Scientist: The target is a putative pyridoxamine 5'-phosphate oxidase domain-containing protein from Enterococcus.

Target sequence: MNTYETMHKLIQISQTFLISTIDVRGFPTTIVVSPPLQRDGIQMMTFYLNGNGESVENIIRDGKGSVCCYREKSYQSLSLKGKFSIRPFSEEDRALLNQYQLKLDHEEPVTVVFETMIAKVHAEGRTVNLVL

Starting antibody Fv, numbered sequentially along each chain: VH: DVQLQESGPSLVKPSQTLSLTCSVTGDSITKNYWSWIRKFPGNRLEYMGYVSKTGDTLYNPSLKSRISITRDTSKNQYYLDLNSVTTEDTATYYCANRSMKYWGQGTLVTVSA VL: DIVLTQSPATLSVTPGNSVSLSCRASQSVEYNLHWYQQKSHESPRLLIKFAATRLSGIPSRFSGSGSGTDFTLSINSVETEDFGMYFCQQYYGGQLTFGGGTKLEIK

This is the structural model for those sequences.
Amino acid sequence: MNTYETMHKLIQISQTFLISTIDVRGFPTTIVVSPPLQRDGIQMMTFYLNGNGESVENIIRDGKGSVCCYREKSYQSLSLKGKFSIRPFSEEDRALLNQYQLKLDHEEPVTVVFETMIAKVHAEGRTVNLVL
Amino acid sequence: DVQLQESGPSLVKPSQTLSLTCSVTGDSITKNYWSWIRKFPGNRLEYMGYVSKTGDTLYNPSLKSRISITRDTSKNQYYLDLNSVTTEDTATYYCANRSMKYWGQGTLVTVSA
Amino acid sequence: DIVLTQSPATLSVTPGNSVSLSCRASQSVEYNLHWYQQKSHESPRLLIKFAATRLSGIPSRFSGSGSGTDFTLSINSVETEDFGMYFCQQYYGGQLTFGGGTKLEIK
Repeated sequence: MNTYETMHKLIQISQTFLISTIDVRGFPTTIVVSPPLQRDGIQMMTFYLNGNGESVENIIRDGKGSVCCYREKSYQSLSLKGKFSIRPFSEEDRALLNQYQLKLDHEEPVTVVFETMIAKVHAEGRTVNLVL
Repeated sequence: DVQLQESGPSLVKPSQTLSLTCSVTGDSITKNYWSWIRKFPGNRLEYMGYVSKTGDTLYNPSLKSRISITRDTSKNQYYLDLNSVTTEDTATYYCANRSMKYWGQGTLVTVSA
Repeated sequence: DIVLTQSPATLSVTPGNSVSLSCRASQSVEYNLHWYQQKSHESPRLLIKFAATRLSGIPSRFSGSGSGTDFTLSINSVETEDFGMYFCQQYYGGQLTFGGGTKLEIK
């Protein structure tokens, strides 16, 4: 099985993602978010977040973090370690929002960019680590 | 909606502690990060630090040994204490939220014998 | 520390003309660069955050651009109410610093 194909498929079918950032004390802050707005394979993906939220404050202070998704039925999971950064929320980003995200209507929206450094995939009872 | 107001002395003697209060209305102090900023004569701005939603603080390293930012959630106020002041601490002091969208009016504090 | 250098220090302009204010960071701050206006005897007013996002209520004649180390605030067709000080401010990696300011004055 092609490891990249497995990771791509898992991201494609996932309805929820977990992102983790580092708080001021150095502990992880994990939140549940909608699927990425855009992505380039597993190397880069973007998320719609509230600019006034704790996760954004954490990212500004220290961009290290992780993105996770999983499929319970097939016992598959993907854990990405990498770097978050903030960029302006654009009209191009707004055009990509689904109906649920439009209802969130964040007062100060931002686009959060994640760049993957290490990927860990668990599938078929095995775990594979990739450095990007 | 959100309003901030600084209060405290306008004159402080060298070596004393400068103590200021920021009163916040229109938002709970526990739902945001709250900052102190000062403006020196000559228009130079300096960020002093913040207190987080959970009460944790982050201070400008240049002030770290002298500064304390605290809060009282029951009064919806947060405070600046700056120890061992000198004439170089003469400035207009502002409170603001961390994103600095909302600012107080500023209060001039003169440090003079 | 990340140093922000604003240029020019003073910019004289006739109302109706357009201007660009420069802010240069000593190292990359990505998009974590924000612009403020401060008029005489007033508190600073946030205009632009994250390099290019104009806040609600800020006139469309204000726009920001740039990333990394070089940033620009543009004011298209300056109005008399726009005169005052302009500051850039960065917040990256837990450090928060201001530039020295550009004074925008009537020519």

Colleague: All structures and effects here are computed by comparing predicted interfaces, and none is measured.

Scientist: What does valine in place of light Ala52, in CDR-L2, do?

Colleague: The variant is expected to be a stronger binder and becomes the parent, the design we build on and compare against. Alanine only grazes the target's Pro88, while valine rests against it, probably filling a small nonpolar gap.

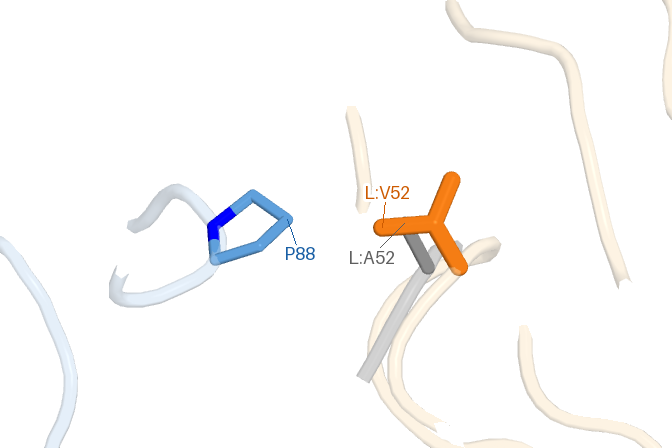
Valine in place of light Ala52 beside Pro88, with the old side chain gray, the new one orange and target residues blue. The close-ups each come from a single predicted structure, whose polar contacts are dashed; some don't hold up in repeat predictions, and the text doesn't count them.

Scientist: And phenylalanine in place of heavy Tyr50, in CDR-H2?

Colleague: Expect a weaker binder, so the parent stays. Tyrosine hydrogen-bonds to the target's Glu57 and Arg61. Phenylalanine lacks the hydroxyl, and its contact with target Val24 apparently cannot compensate.

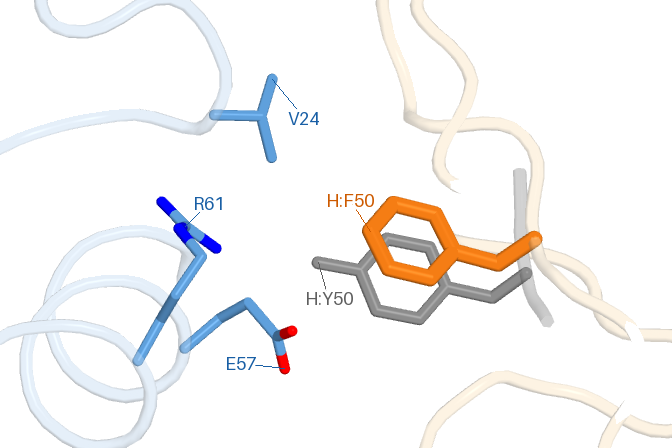
Phenylalanine in place of heavy Tyr50, with target Val24, Glu57 and Arg61.

Scientist: What about arginine in place of heavy Lys53, in the same loop?

Colleague: Predicted binding is about the same, and we keep lysine. Both long, positive side chains hydrogen-bond to the backbone of target Asn52, so they seem interchangeable here.

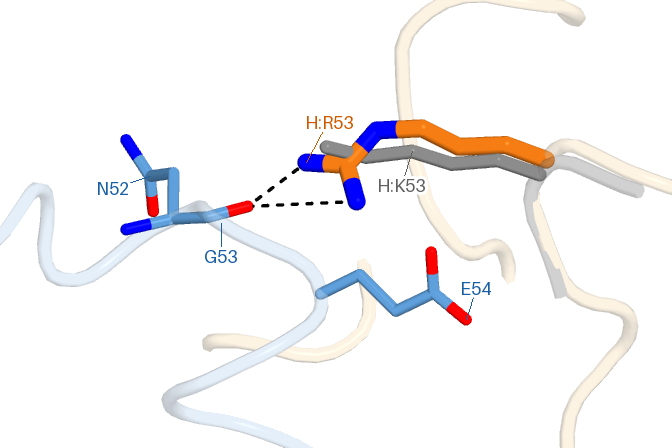
Arginine in place of heavy Lys53, with target Asn52, Gly53 and Glu54.

Scientist: Take tyrosine in place of heavy Asp56, asparagine in place of light Phe50 and tryptophan in place of light Tyr91.

Colleague: That is expected to be a much weaker binder, with no reliable placement on the target, and is dropped. In the parent, Asp56 lies against target Val24 and Arg25, Phe50 covers target Ile86 and Val110, and Tyr91 meets target Glu57 and Ile60. Lost charge, lost hydrophobic surface or added bulk could each be responsible.

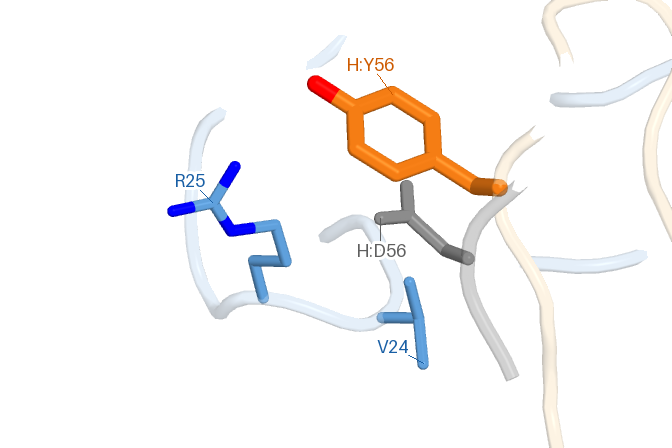
Tyrosine in place of heavy Asp56, with target Val24 and Arg25.

Scientist: How about phenylalanine in place of heavy Tyr33, glycine in place of heavy Asp56 and leucine in place of light Tyr31?

Colleague: Again a much weaker binder is expected, so the parent stands. The swaps alter Tyr33's contact with target Glu57, Asp56's with target Val24 and Arg25, and Tyr31's with target Arg87 and Pro88. The variant has no trustworthy pose, and no single swap can be blamed.

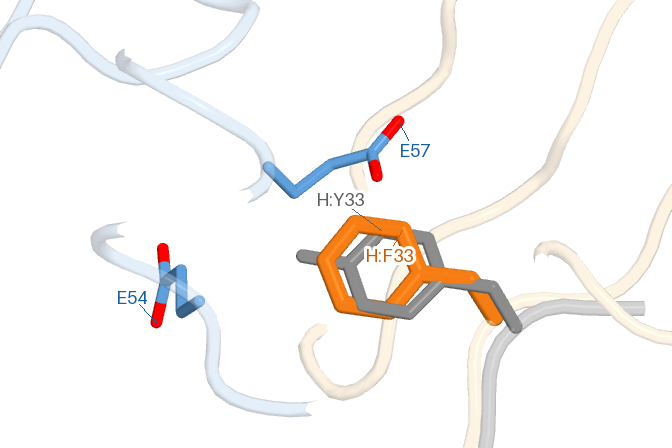
Phenylalanine in place of heavy Tyr33, with target Glu54 and Glu57.

Scientist: What happens with leucine in place of heavy Met100, arginine in place of light Tyr91 and leucine in place of light Gly93?

Colleague: This is expected to be a stronger binder, and all three carry forward. In CDR-L3, Arg91 turns a hydrogen bond with target Glu57 into a salt bridge and still lies against target Ile60. Leu93 keeps glycine's backbone hydrogen bond to Ile60, and heavy position 100 has no consistent target contact either way. Meanwhile heavy Tyr33 loses its packing on Glu57, and heavy Tyr50 its bond to target Arg61. The charge pairing is a plausible cause of the gain, but this round doesn't isolate it.

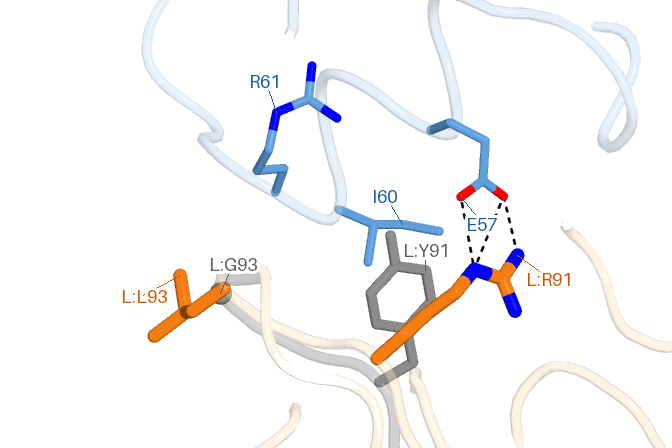
Arginine in place of light Tyr91 and leucine in place of light Gly93, with target Glu57, Ile60 and Arg61.

Scientist: And serine in place of light Tyr92, between those two?

Colleague: It is expected to be a much weaker binder, and tyrosine stays. Tyr92 only brushes target Ile60 and Lys83, yet with serine the pose becomes uncertain. Such faint contacts don't explain the loss; perhaps the ring supports the loop's shape.

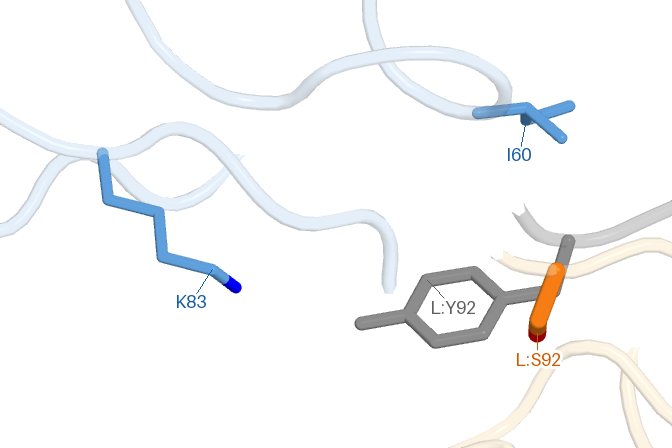
Serine in place of light Tyr92, with target Ile60 and Lys83.

Scientist: Consider arginine in place of heavy Tyr50, phenylalanine in place of heavy Arg98 and lysine in place of light Glu30.

Colleague: The prediction is a much weaker binder with no dependable pose, so we keep the parent. Two salt bridges are given up: Arg98, in CDR-H3, with target Glu57, and Glu30, in CDR-L1, with target Lys83. The new lysine might also repel Lys83, and the new arginine target Arg61, which Tyr50 skims. Their shares can't be separated.

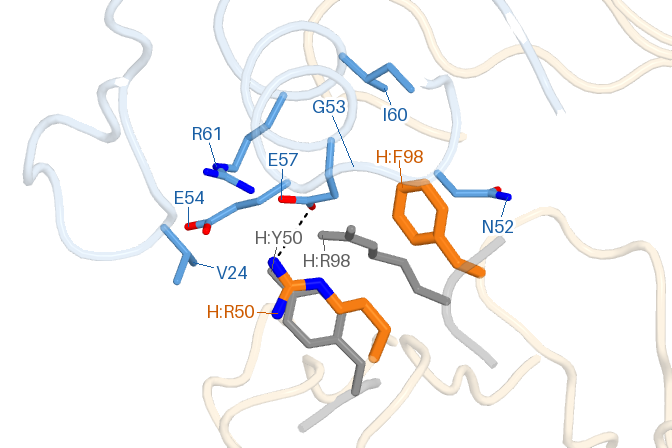
Phenylalanine in place of heavy Arg98 and arginine in place of heavy Tyr50, with nearby target residues including Val24, Glu57 and Arg61.

Scientist: What of aspartate in place of Tyr33, threonine in place of Ser52 and arginine in place of Lys53, all heavy?

Colleague: Together they give what is expected to be a stronger binder, our new parent. Thr52 reaches target Val24, where serine had no lasting contact, and heavy Leu58 joins it there. Arg53 settles against target Glu54, which lysine only grazed. Asp33, like the tyrosine, scarcely meets the target. Fuller cover of Val24 may help, but the credit belongs to the set, since arginine alone made no difference earlier.

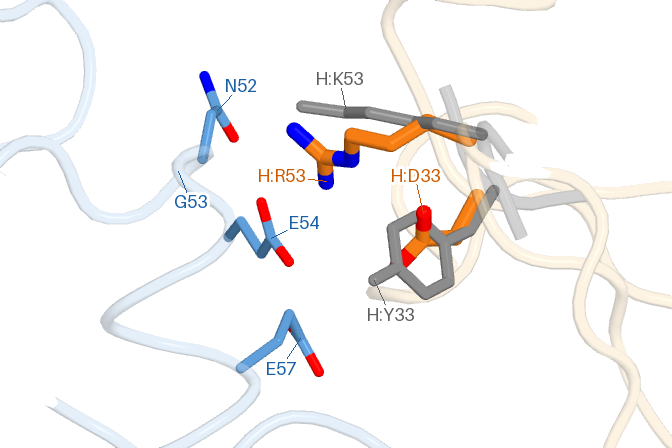
Arginine in place of heavy Lys53 and aspartate in place of heavy Tyr33, with target Asn52, Gly53, Glu54 and Glu57.

Scientist: Does isoleucine in place of light Leu93 matter?

Colleague: It makes for a much weaker binder in the prediction, and leucine remains. The backbone hydrogen bond to target Ile60 disappears, leaving faint contact with Ile60 and Arg61. Glycine and leucine both allow that bond, so isoleucine's branching next to the backbone may distort the loop.

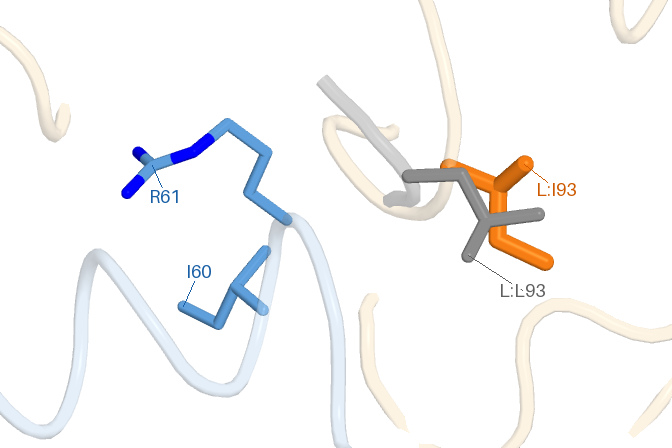
Isoleucine in place of light Leu93, with target Ile60 and Arg61.

Scientist: Now serine in place of heavy Lys101, glutamine in place of light Asn32 and serine in place of light Thr53?

Colleague: A weaker binder is expected, and none is kept. Lys101 pairs with target Glu107 and Glu108, which short, neutral serine cannot do. Gln32 gains contact with target Ile60 while light Phe50 loses it, and position 53 stays at the fringe of target Pro88. The lost salt bridges are a likely cause, though not tested alone.

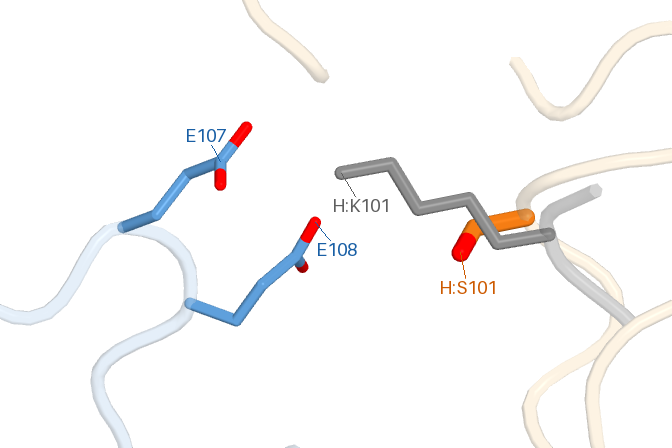
Serine in place of heavy Lys101, with target Glu107 and Glu108.

Scientist: What about leucine in place of light Gly94?

Colleague: This too is expected to be a weaker binder, so glycine stays. Leucine presses on target Arg61, which glycine hardly reaches, but heavy Arg98 loses its packing against target Glu57. The added bulk may shift a more valuable contact.

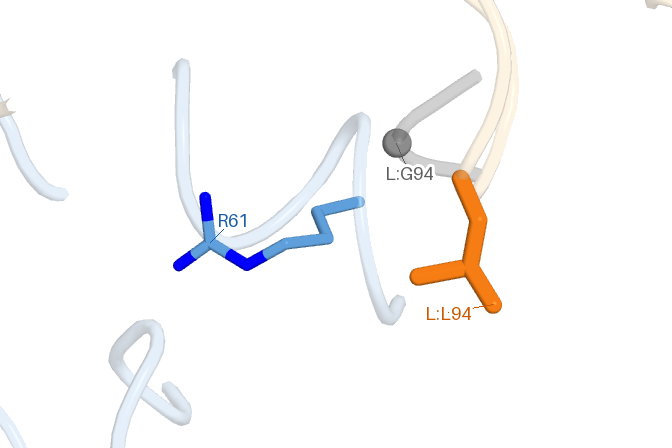
Leucine in place of light Gly94, with target Arg61.

Scientist: And lysine in place of light Tyr92?

Colleague: Expect a much weaker binder; the parent is unchanged. Lysine just brushes target Ile60. In the heavy chain, Tyr50 regains its bond to target Arg61, but Leu58, Arg98 and Lys101 lose their packing on target Val24, Glu57 and Glu108, respectively. Taken with the serine result, this suggests Tyr92 helps position the wider interface.

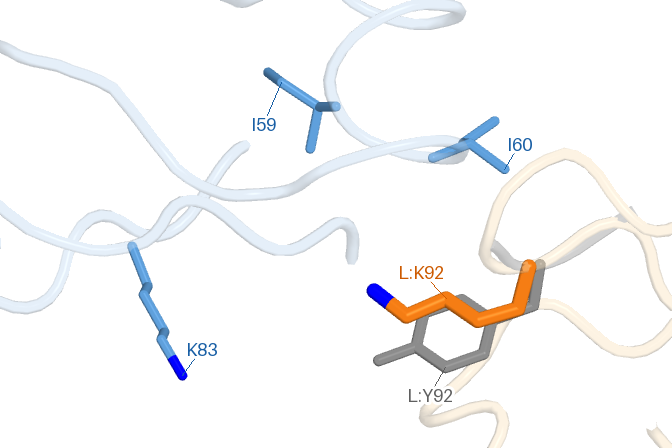
Lysine in place of light Tyr92, with target Ile59, Ile60 and Lys83.

Scientist: Suppose we have phenylalanine in place of heavy Leu58, glycine in place of light Tyr31 and arginine in place of light Asn32.

Colleague: That is expected to be a much weaker binder, lacking a credible pose, and is set aside. Leu58 covers target Val24, Tyr31 lies on target Arg87 and Pro88, and Asn32 skims target Ile60 and Ile86. Removing the tyrosine ring or crowding either other site could account for it.

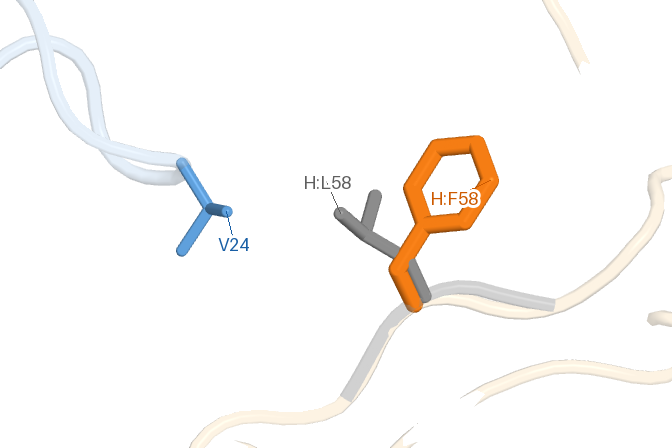
Phenylalanine in place of heavy Leu58 beside target Val24, with the variant laid onto the parent's pose.

Scientist: How does threonine in place of heavy Ser99, in CDR-H3, fare?

Colleague: It is expected to bind about as well as the parent, which we retain. Both residues graze target Glu57, and threonine also grazes target Asn52, apparently too lightly to matter.

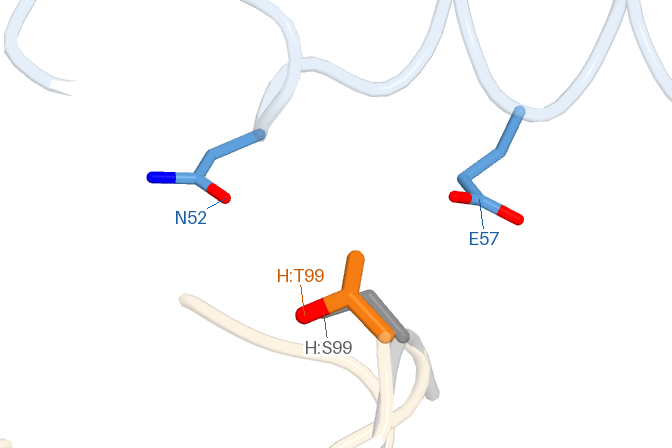
Threonine in place of heavy Ser99, with target Asn52 and Glu57.

Scientist: Then glutamine in place of heavy Asp56, phenylalanine in place of light Asn32 and serine in place of light Lys49?

Colleague: A much weaker binder is expected, with no settled pose, so these go no further. Asp56 forms a salt bridge with target Arg25, and Lys49, a framework residue, forms one with target Glu108. Both charges vanish, while phenylalanine adds bulk near target Ile60 and Ile86. Any of the three could contribute.

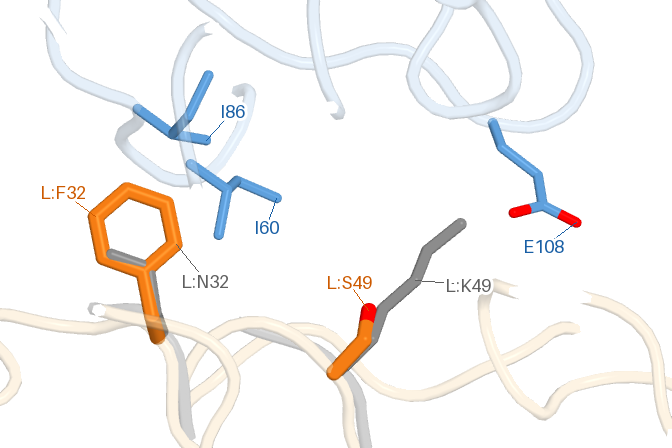
Phenylalanine in place of light Asn32 and serine in place of light Lys49, laid onto the parent's pose, with target Ile60, Ile86 and Glu108.

Scientist: And arginine in place of light Asn32, by itself?

Colleague: Even alone it is expected to give a much weaker binder, and asparagine stays. No convincing pose emerges. Asn32 sits at the edge of target Ile60 and Ile86, a nonpolar patch that probably cannot accommodate a long, charged side chain. This swap could suffice to explain the earlier trio containing it.

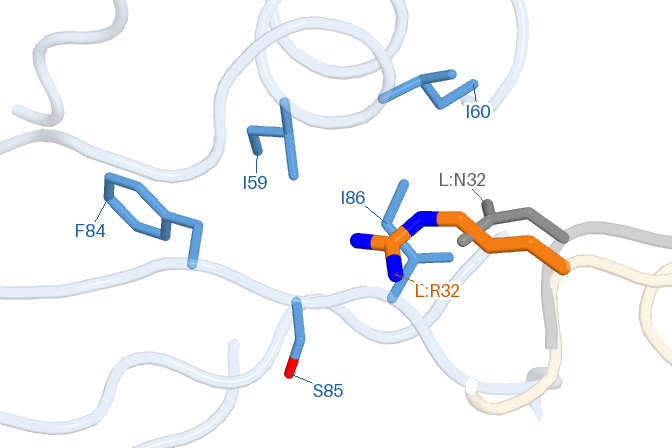
Arginine in place of light Asn32, with target Ile59, Ile60, Phe84, Ser85 and Ile86.

Scientist: Which design comes out best overall?

Colleague: The current parent, with heavy Asp33, Thr52, Arg53 and Leu100 and light Val52, Arg91 and Leu93. It is expected to be a much stronger binder than the start, and its interface is predicted with confidence.

Its sequence: VH: DVQLQESGPSLVKPSQTLSLTCSVTGDSITKNDWSWIRKFPGNRLEYMGYVTRTGDTLYNPSLKSRISITRDTSKNQYYLDLNSVTTEDTATYYCANRSLKYWGQGTLVTVSA VL: DIVLTQSPATLSVTPGNSVSLSCRASQSVEYNLHWYQQKSHESPRLLIKFAVTRLSGIPSRFSGSGSGTDFTLSINSVETEDFGMYFCQQRYLGQLTFGGGTKLEIK

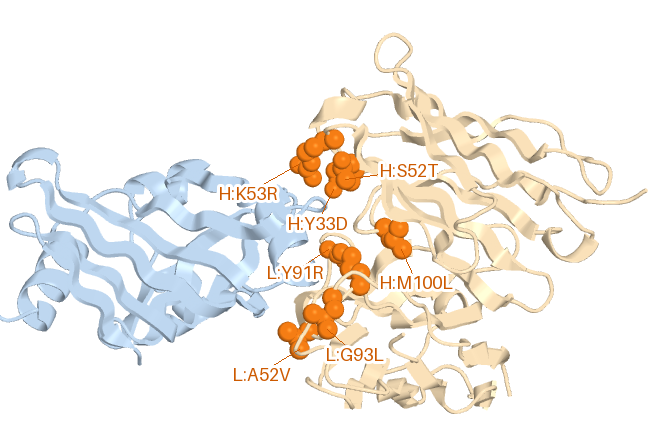
The final complex, with the target pale blue, the binder pale orange and side chains that differ from the start as orange spheres.

Scientist: So what does this target want from a binder?

Colleague: The predictions favor matched charges around nonpolar patches. Heavy Arg98 and light Arg91 meet the target's helical Glu57, heavy Lys101 and light Lys49 meet its acidic Glu107–Glu108 loop, and acidic heavy Asp56 and light Glu30 meet its Arg25 and Lys83. Aromatic light Phe50 covers target Ile60, Ile86 and Val110, light Tyr31 and Val52 cover target Pro88, and heavy Thr52 and Leu58 cover target Val24. Much of that support comes from combined swaps, so individual contributions remain uncertain.

Single swaps favor valine at light 52, tyrosine at light 92, glycine at light 94, a residue at light 93 that preserves the backbone bond to target Ile60 and, at least early on, tyrosine at heavy 50. The predictions argue against removing paired charges, enlarging light Asn32, or assuming that a residue with little target contact is free to change.